Target, a STAS/SEC14 domain-containing protein from an unclassified Hymenobacter: MIFTRKSLYLQYHEPLKLLRWQWQGPLSQARFEEAFQELLFITLHYDVQRWMADTRGLPPLGPQEQAWLSEEWLPEFGLNTAVHHLALILPDSLHNQLILETALHEAHQYDCGLIQFFNCAPAALDWLTRSPDEAELLERQWQLSVGARKQVA

Starting design, a 71-residue minibinder: FFLIYNQSRAGLERLLKLAREFLEEYIADFNELAEEYARTGDEQVRRDMEHIRSLIEAYREFIEFLEEQLQ

Structure prediction before any mutation:
Amino acid sequence: MIFTRKSLYLQYHEPLKLLRWQWQGPLSQARFEEAFQELLFITLHYDVQRWMADTRGLPPLGPQEQAWLSEEWLPEFGLNTAVHHLALILPDSLHNQLILETALHEAHQYDCGLIQFFNCAPAALDWLTRSPDEAELLERQWQLSVGARKQVA
Amino acid sequence: FFLIYNQSRAGLERLLKLAREFLEEYIADFNELAEEYARTGDEQVRRDMEHIRSLIEAYREFIEFLEEQLQ
């Protein structure tokens, strides 16, 4: 299932309890907090086990977003979710990469399972899925839906 | 099933406002899927509607919980 939010493209794959997201549109503190609160709710509701965070489209994070992520959001994610595999596709900027790596160092203390970084979606899907065919199916579904929407915009 | 670690009244009021906004968006998504299903009869669209419906119900329960905490 693929659906669009104000700031996110989302894919939920129920057989793996896999949630994939990618940022879309402008950044503000309010948009960032709303999007990440929604991600947390969806993760808890579907009992998401596998997270695929595509941060390549994420605009530069400011001090307010960084502080909120580390101090408010991450503890709730780490303590309350059953996520045991987190694939992070590296952000476009070194600034965002440093912020996210710092937050994930803190997440290690919450025993969030396995965390790995990737340069592209196919590599992340190979790690998260049970077979190359499953990985290819999920990426195809994503490209047919999300890829088409980005070209029209 | 939700644990709310921010127990301030202001924090709960912010969560309630967000939950109401998200519920409205998911209801709109459900209605769009229902229109698509009526046109196509696509069973994948029906399965997607079931997933969105369960999420709508969860947000309604969460909203009711937050409203009770703020009374």

The site combines target strand residues Met1, Phe3 and Arg5 with a helical stretch from Glu34 to Tyr46. The binder's first helix lies against target Phe3, Arg5, Glu34, Gln37 and Glu38, while its second covers mainly Met1, Phe41, Ile42 and His45. All structures and binding effects here are computed, and experiments could show otherwise.

## Mutant 1: position 55

With Leu55→Phe, the binder is predicted to bind more weakly than the reference, which is the best design so far and initially the starting one. Leu55, in the second helix, packs against target Phe41, Ile42 and His45. The mutant has no reliable pose, so its contacts are unknown, but a rigid ring may be too bulky here.

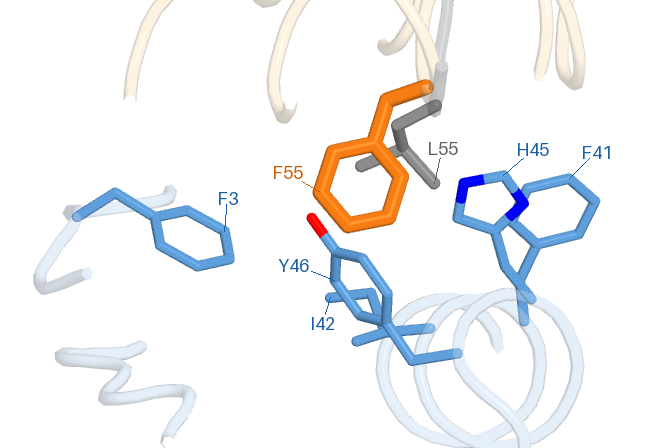
Binder Leu55→Phe near target Phe41, Ile42 and His45, with the old side chain gray, the new one orange and target residues blue. Only one of the repeated predictions is pictured each time, with dashes for its possible hydrogen bonds; some don't hold up in repeat predictions, and the text doesn't count them.

## Mutant 2: positions 3 and 29

In the Leu3→Met + Asp29→Phe mutant, the modelled interaction is strengthened. In the binder's N-terminal loop, Met3 reaches target Glu76, where leucine had no steady contact. In the first helix, position 29 trades a salt bridge with target Arg5 for packing on target Phe3. Binder Glu25 and Tyr26 gain contacts with Arg5, while binder Phe2 leaves target Leu44. The added nonpolar contact plausibly outweighs the lost ion pair, though neither substitution is isolated. This becomes the reference.

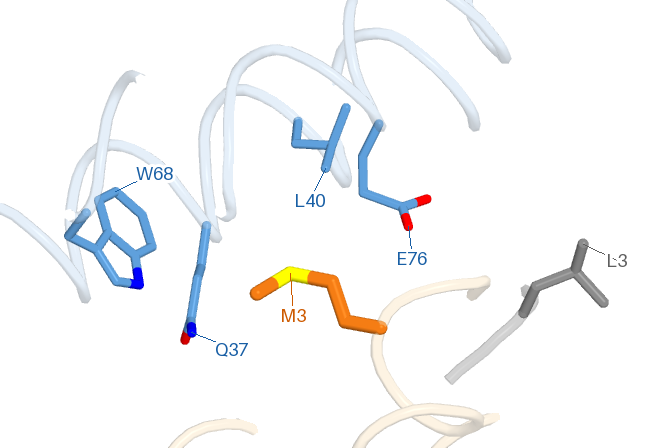
Binder Leu3→Met near target Gln37, Leu40, Trp68 and Glu76, with the old binder laid onto the new pose.

## Mutant 3: position 55

Leu55→Ser, placed in the reference, shifts predicted binding sharply for the worse. No trustworthy pose emerges. Small, polar serine would probably leave a gap where leucine meets target Phe41, Ile42 and His45.

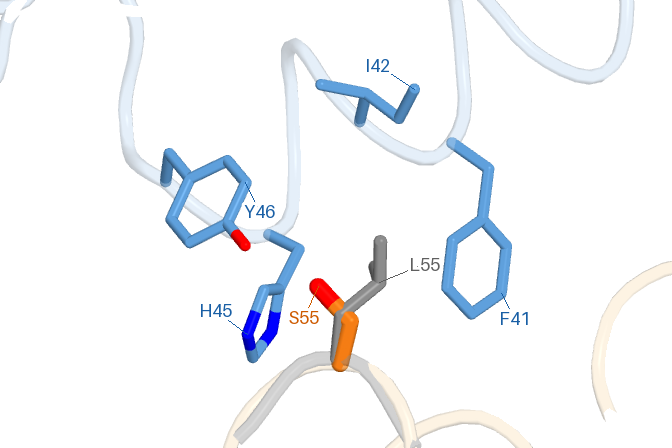
Binder Leu55→Ser, laid onto the earlier design's pose, near target Phe41, Ile42, His45 and Tyr46.

## Mutant 4: positions 22 and 62

The predicted effect of Phe22→Tyr + Phe62→Met is that binding gets much weaker. In the reference, Phe22 of the first helix rests on target Glu38, and Phe62 of the second on target Phe41. The mutant cannot be placed with confidence. An added hydroxyl could crowd the first contact, or methionine could pack less well than a ring at the second.

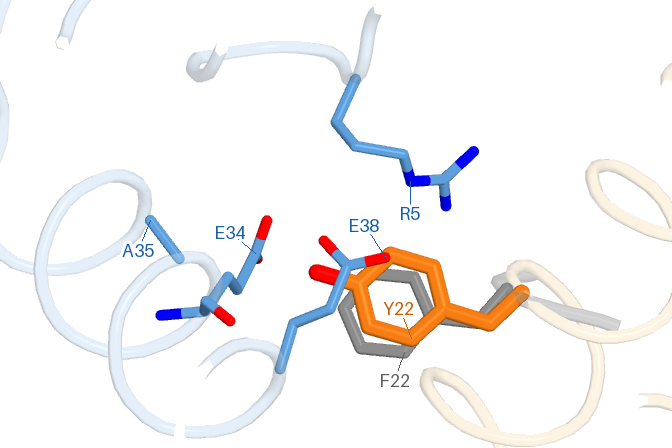
Binder Phe22→Tyr, laid onto the earlier design's pose, near target Arg5, Glu34 and Glu38.

## Mutant 5: positions 1 and 59

Phe1→Met + Tyr59→Arg is expected to weaken the complex. Either residue at the binder's N-terminus only grazes the target. Arg59, in the second helix, keeps tyrosine's contact with target Phe41 and adds a salt bridge to target Glu38. Binder Phe22 and Phe29 gain packing, but binder Tyr26 loses its hydrogen bond to target Arg5. The new ion pair may not repay the cost of stripping water from its charges, although either substitution could be responsible.

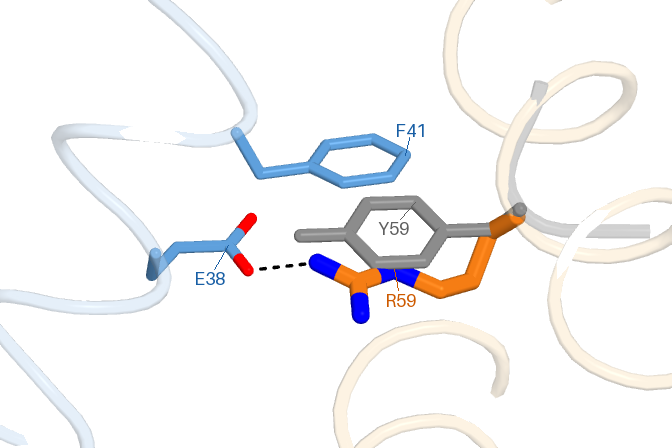
Binder Tyr59→Arg beside target Glu38 and Phe41.

## Mutant 6: positions 26 and 58

With Tyr26→Thr + Ala58→Val, the binder is computed to bind more weakly than the reference. Tyr26, in the first helix, packs on target Phe3 and Arg5 and hydrogen-bonds to Arg5 and Glu38; threonine keeps only the bond to Arg5. In the second helix, alanine touches target Phe41 and His45, but valine only His45. Binder Tyr59 picks up a bond to Glu38, while binder Glu25 sits close to that like charge. Lost packing at either position could explain the decline.

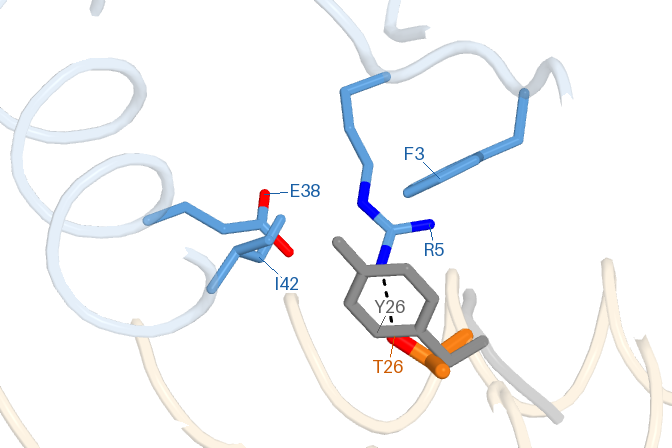
Binder Tyr26→Thr among target Phe3, Arg5, Glu38 and Ile42.

## Mutant 7: positions 29 and 59

In the Phe29→Tyr + Tyr59→His mutant, the predicted interaction is roughly preserved. Both rings keep their partners, target Phe3 and Phe41 respectively. Tyr29 adds a hydrogen bond to the backbone of target Ile2, and His59 one to target Glu38. Elsewhere, binder Phe2 and Phe22 gain packing, while binder Met3 loses target Glu76 and Tyr26 its bond to target Arg5. These changes may cancel, and the reference stays.

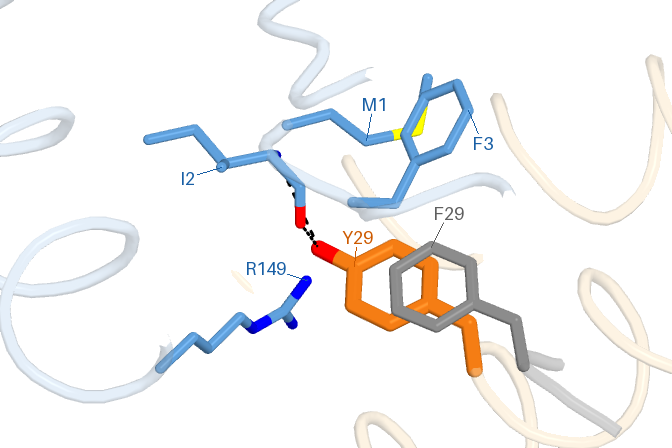
Binder Phe29→Tyr near target Met1, Ile2, Phe3 and Arg149.

## Mutant 8: positions 15 and 64

Leu15→Gln + Glu64→Ala shifts computed binding favorably. Position 15, in the first helix, only brushes target Gln37 before and after, and position 64, in the second, has no steady partner. The contacts do not explain the gain, though glutamine may suit a polar rim better than leucine. Both substitutions enter the reference.

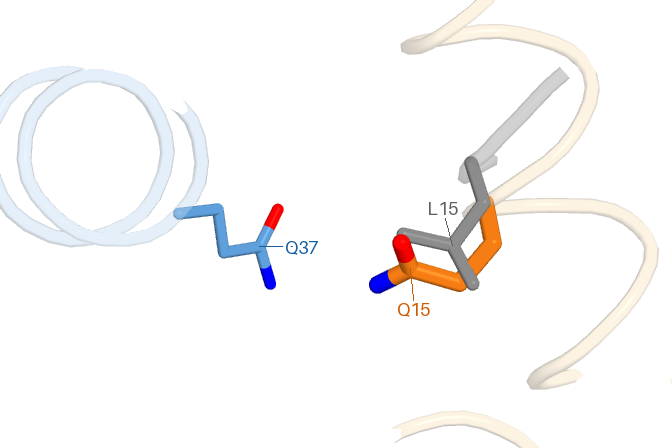
Binder Leu15→Gln beside target Gln37.

## Mutant 9: positions 26, 55 and 62

The modelled effect of Tyr26→Leu + Leu55→Tyr + Phe62→Pro is that binding gets far weaker, and the pose is uncertain. Leucine cannot make Tyr26's side-chain hydrogen bonds to target Arg5 and Glu38. Tyrosine brings a large ring to position 55, and proline removes a ring from target Phe41 while probably disturbing the binder's second helix. Any of these could contribute.

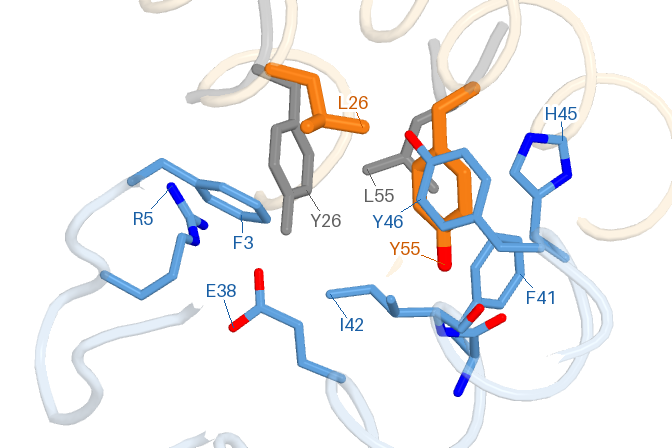
Binder Leu55→Tyr and Tyr26→Leu, laid onto the earlier design's pose, near target Phe3, Arg5, Glu38, Phe41 and His45.

## Mutant 10: positions 29 and 59

Phe29→Arg + Tyr59→Val is expected to weaken the complex greatly. Arg29 hydrogen-bonds to the backbone of target Ile2, but gives up packing on target Phe3 and approaches the positive target Arg149. Val59 still touches target Phe41, with a smaller side chain, and binder Tyr26 loses its bond to target Arg5. Since the tyrosine and histidine pair is tolerated here, ring loss and charge repulsion are plausible causes.

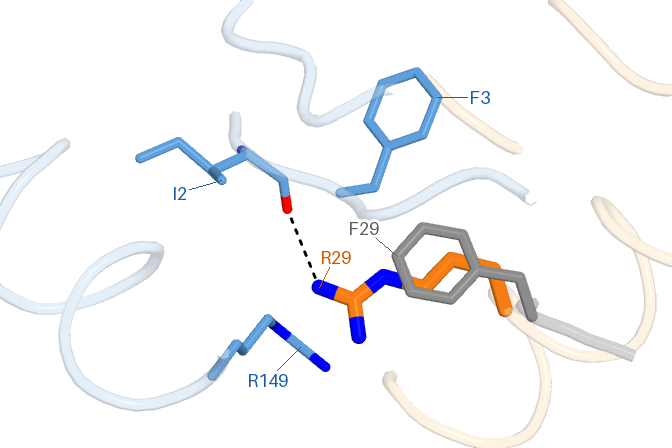
Binder Phe29→Arg near target Ile2, Phe3 and Arg149.

## Mutant 11: position 55

With Leu55→Gln, the binder is predicted to bind far more weakly than the reference, and no dependable pose is found. Glutamine is near leucine in size but would bring a polar amide against target Phe41 and Ile42. Taken with phenylalanine and serine, this suggests the position needs both nonpolar character and the right shape.

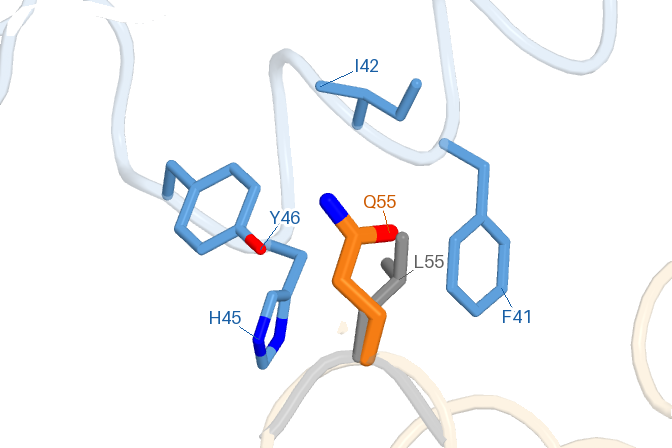
Binder Leu55→Gln, laid onto the earlier design's pose, near target Phe41, Ile42, His45 and Tyr46.

## Mutant 12: position 51

In the His51→Leu mutant, the modelled interaction is strengthened. Both residues, in the second helix, pack against target Met1, Tyr12, Glu14 and Tyr46 and make a backbone hydrogen bond to Tyr46. Binder Phe2 also gains contact with target Glu76. With the local partners unchanged, leucine probably fits this largely nonpolar pocket better and costs less to bury. It joins the reference.

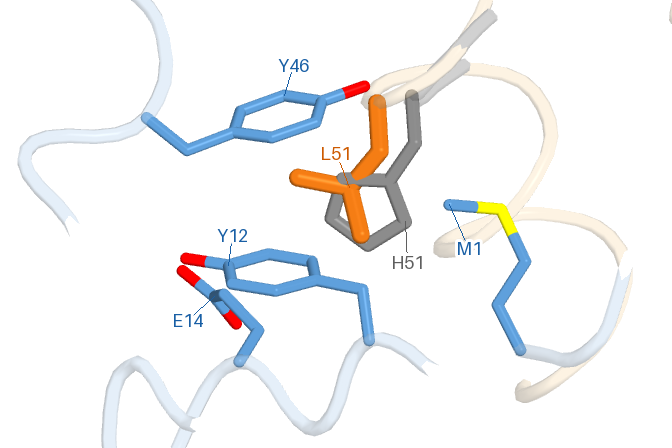
Binder His51→Leu among target Met1, Tyr12, Glu14 and Tyr46.

## Mutant 13: positions 14 and 54

Arg14→Ala + Ser54→Gly shifts predicted binding unfavorably. Binder position 14, in the first helix, has no steady contact either way. Ser54, in the second, hydrogen-bonds to target His45 through both side chain and backbone, whereas glycine hardly reaches it. Those lost bonds, along with glycine's tendency to loosen helices, are the likelier cause, though the pair is not separated.

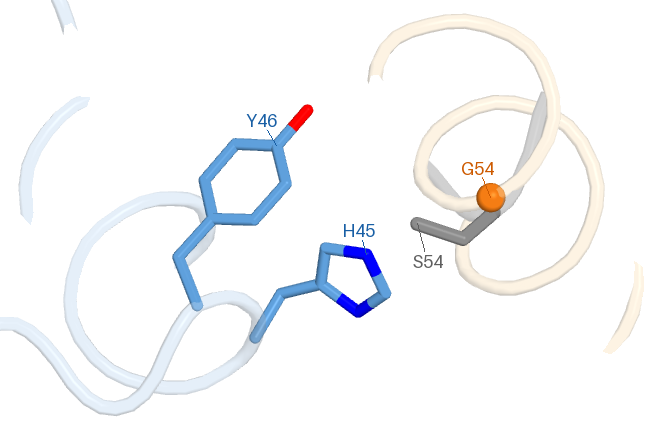
Binder Ser54→Gly beside target His45 and Tyr46.

## Mutant 14: positions 30 and 35

The computed effect of Phe30→Tyr + Glu35→Ala is that binding gets neither stronger nor weaker. Both positions lie in the binder's first helix and have no lasting target contact before or after, which fits the outcome. The reference stays.

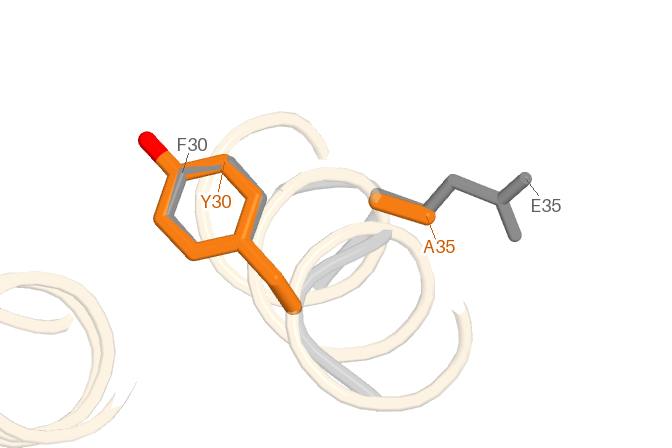
Binder Phe30→Tyr and Glu35→Ala, with no target residue close enough to draw.

## Mutant 15: position 3

Met3→Tyr is expected to weaken the complex. In the current reference, binder Met3 lies against target Gln37, Trp68 and Glu72. Tyrosine instead contacts target Leu40, Leu44 and Glu76, and binder Phe2 loses its packing on Glu76. The ring appears to displace its neighbor, where flexible methionine leaves room for it.

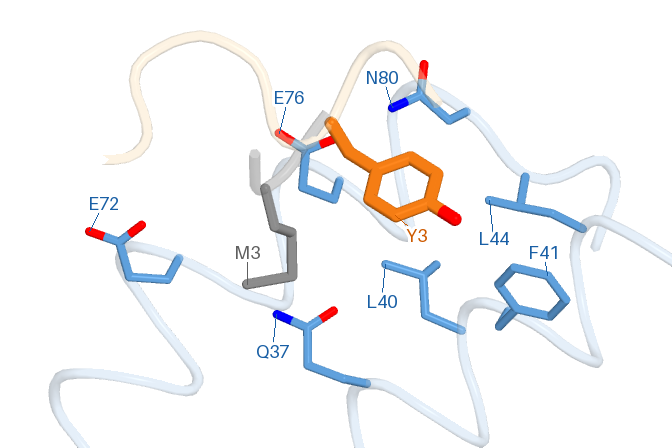
Binder Met3→Tyr near target Gln37, Leu40, Leu44, Glu72 and Glu76.

## Mutant 16: positions 7, 19 and 30

With Gln7→Met + Ala19→Asn + Phe30→Tyr, the binder is predicted to bind more strongly than the reference. None of these positions, one in the loop and two in the first helix, steadily touches the target. However, binder Phe1 gains packing on target Leu40, and binder Gln15 a hydrogen bond to target Gln37. The effect is probably indirect and cannot be assigned to one substitution. All three are kept.

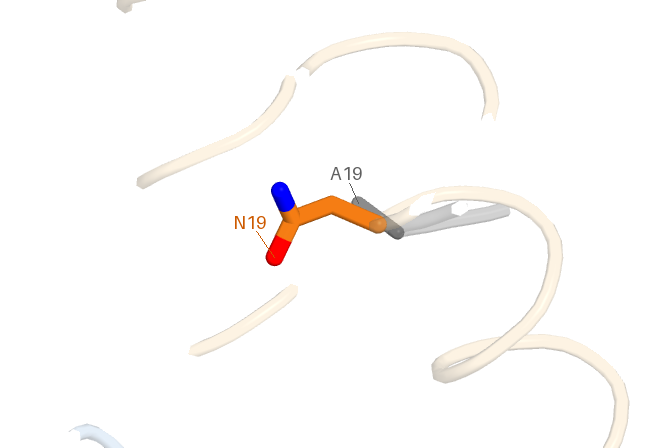
Binder Ala19→Asn, with no target residue close enough to draw.

## The resulting design

The best design overall carries Leu3→Met + Gln7→Met + Leu15→Gln + Ala19→Asn + Asp29→Phe + Phe30→Tyr + His51→Leu + Glu64→Ala. It has a confidently modelled interface and is predicted to bind far better than the starting design.

Final sequence: FFMIYNMSRAGLERQLKLNREFLEEYIAFYNELAEEYARTGDEQVRRDMELIRSLIEAYREFIAFLEEQLQ

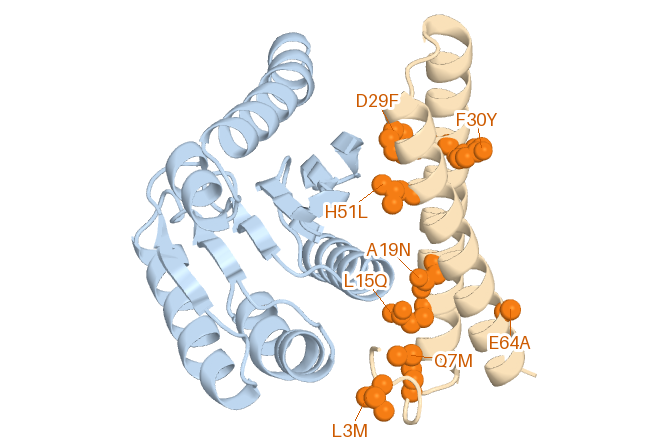
The whole final complex, with the target pale blue, the binder pale orange and side chains that differ from the start as orange spheres.

## What the target wants

The predictions favor a nonpolar core on the binder's second helix. The clearest preferences are Leu55 against target Phe41, Ile42 and His45, and Leu51 among target Met1, Tyr12 and Tyr46. Evidence from combined substitutions also supports rings at binder positions 59 and 62 and a small Ala58 around target Phe41, with Ser54 bonding to target His45.

On the first helix, again judging from combined substitutions, they favor a ring at 29 over target Phe3, Tyr26 spanning target Phe3, Arg5 and Glu38, and Phe22 against Glu38. At the edges of the final model, binder Glu25 pairs with target Arg5, Gln15 bonds to target Gln37, and Phe1 and Phe2 cover target Leu40, Leu44 and Glu76.

The predictions argue against polar or aromatic residues at binder position 55 and tyrosine at 3. More tentatively, they disfavor arginine at 29 or 59, glycine at 54 and proline at 62. An added salt bridge or hydrogen bond does not by itself improve predicted binding, so the nonpolar packing is the first thing to preserve.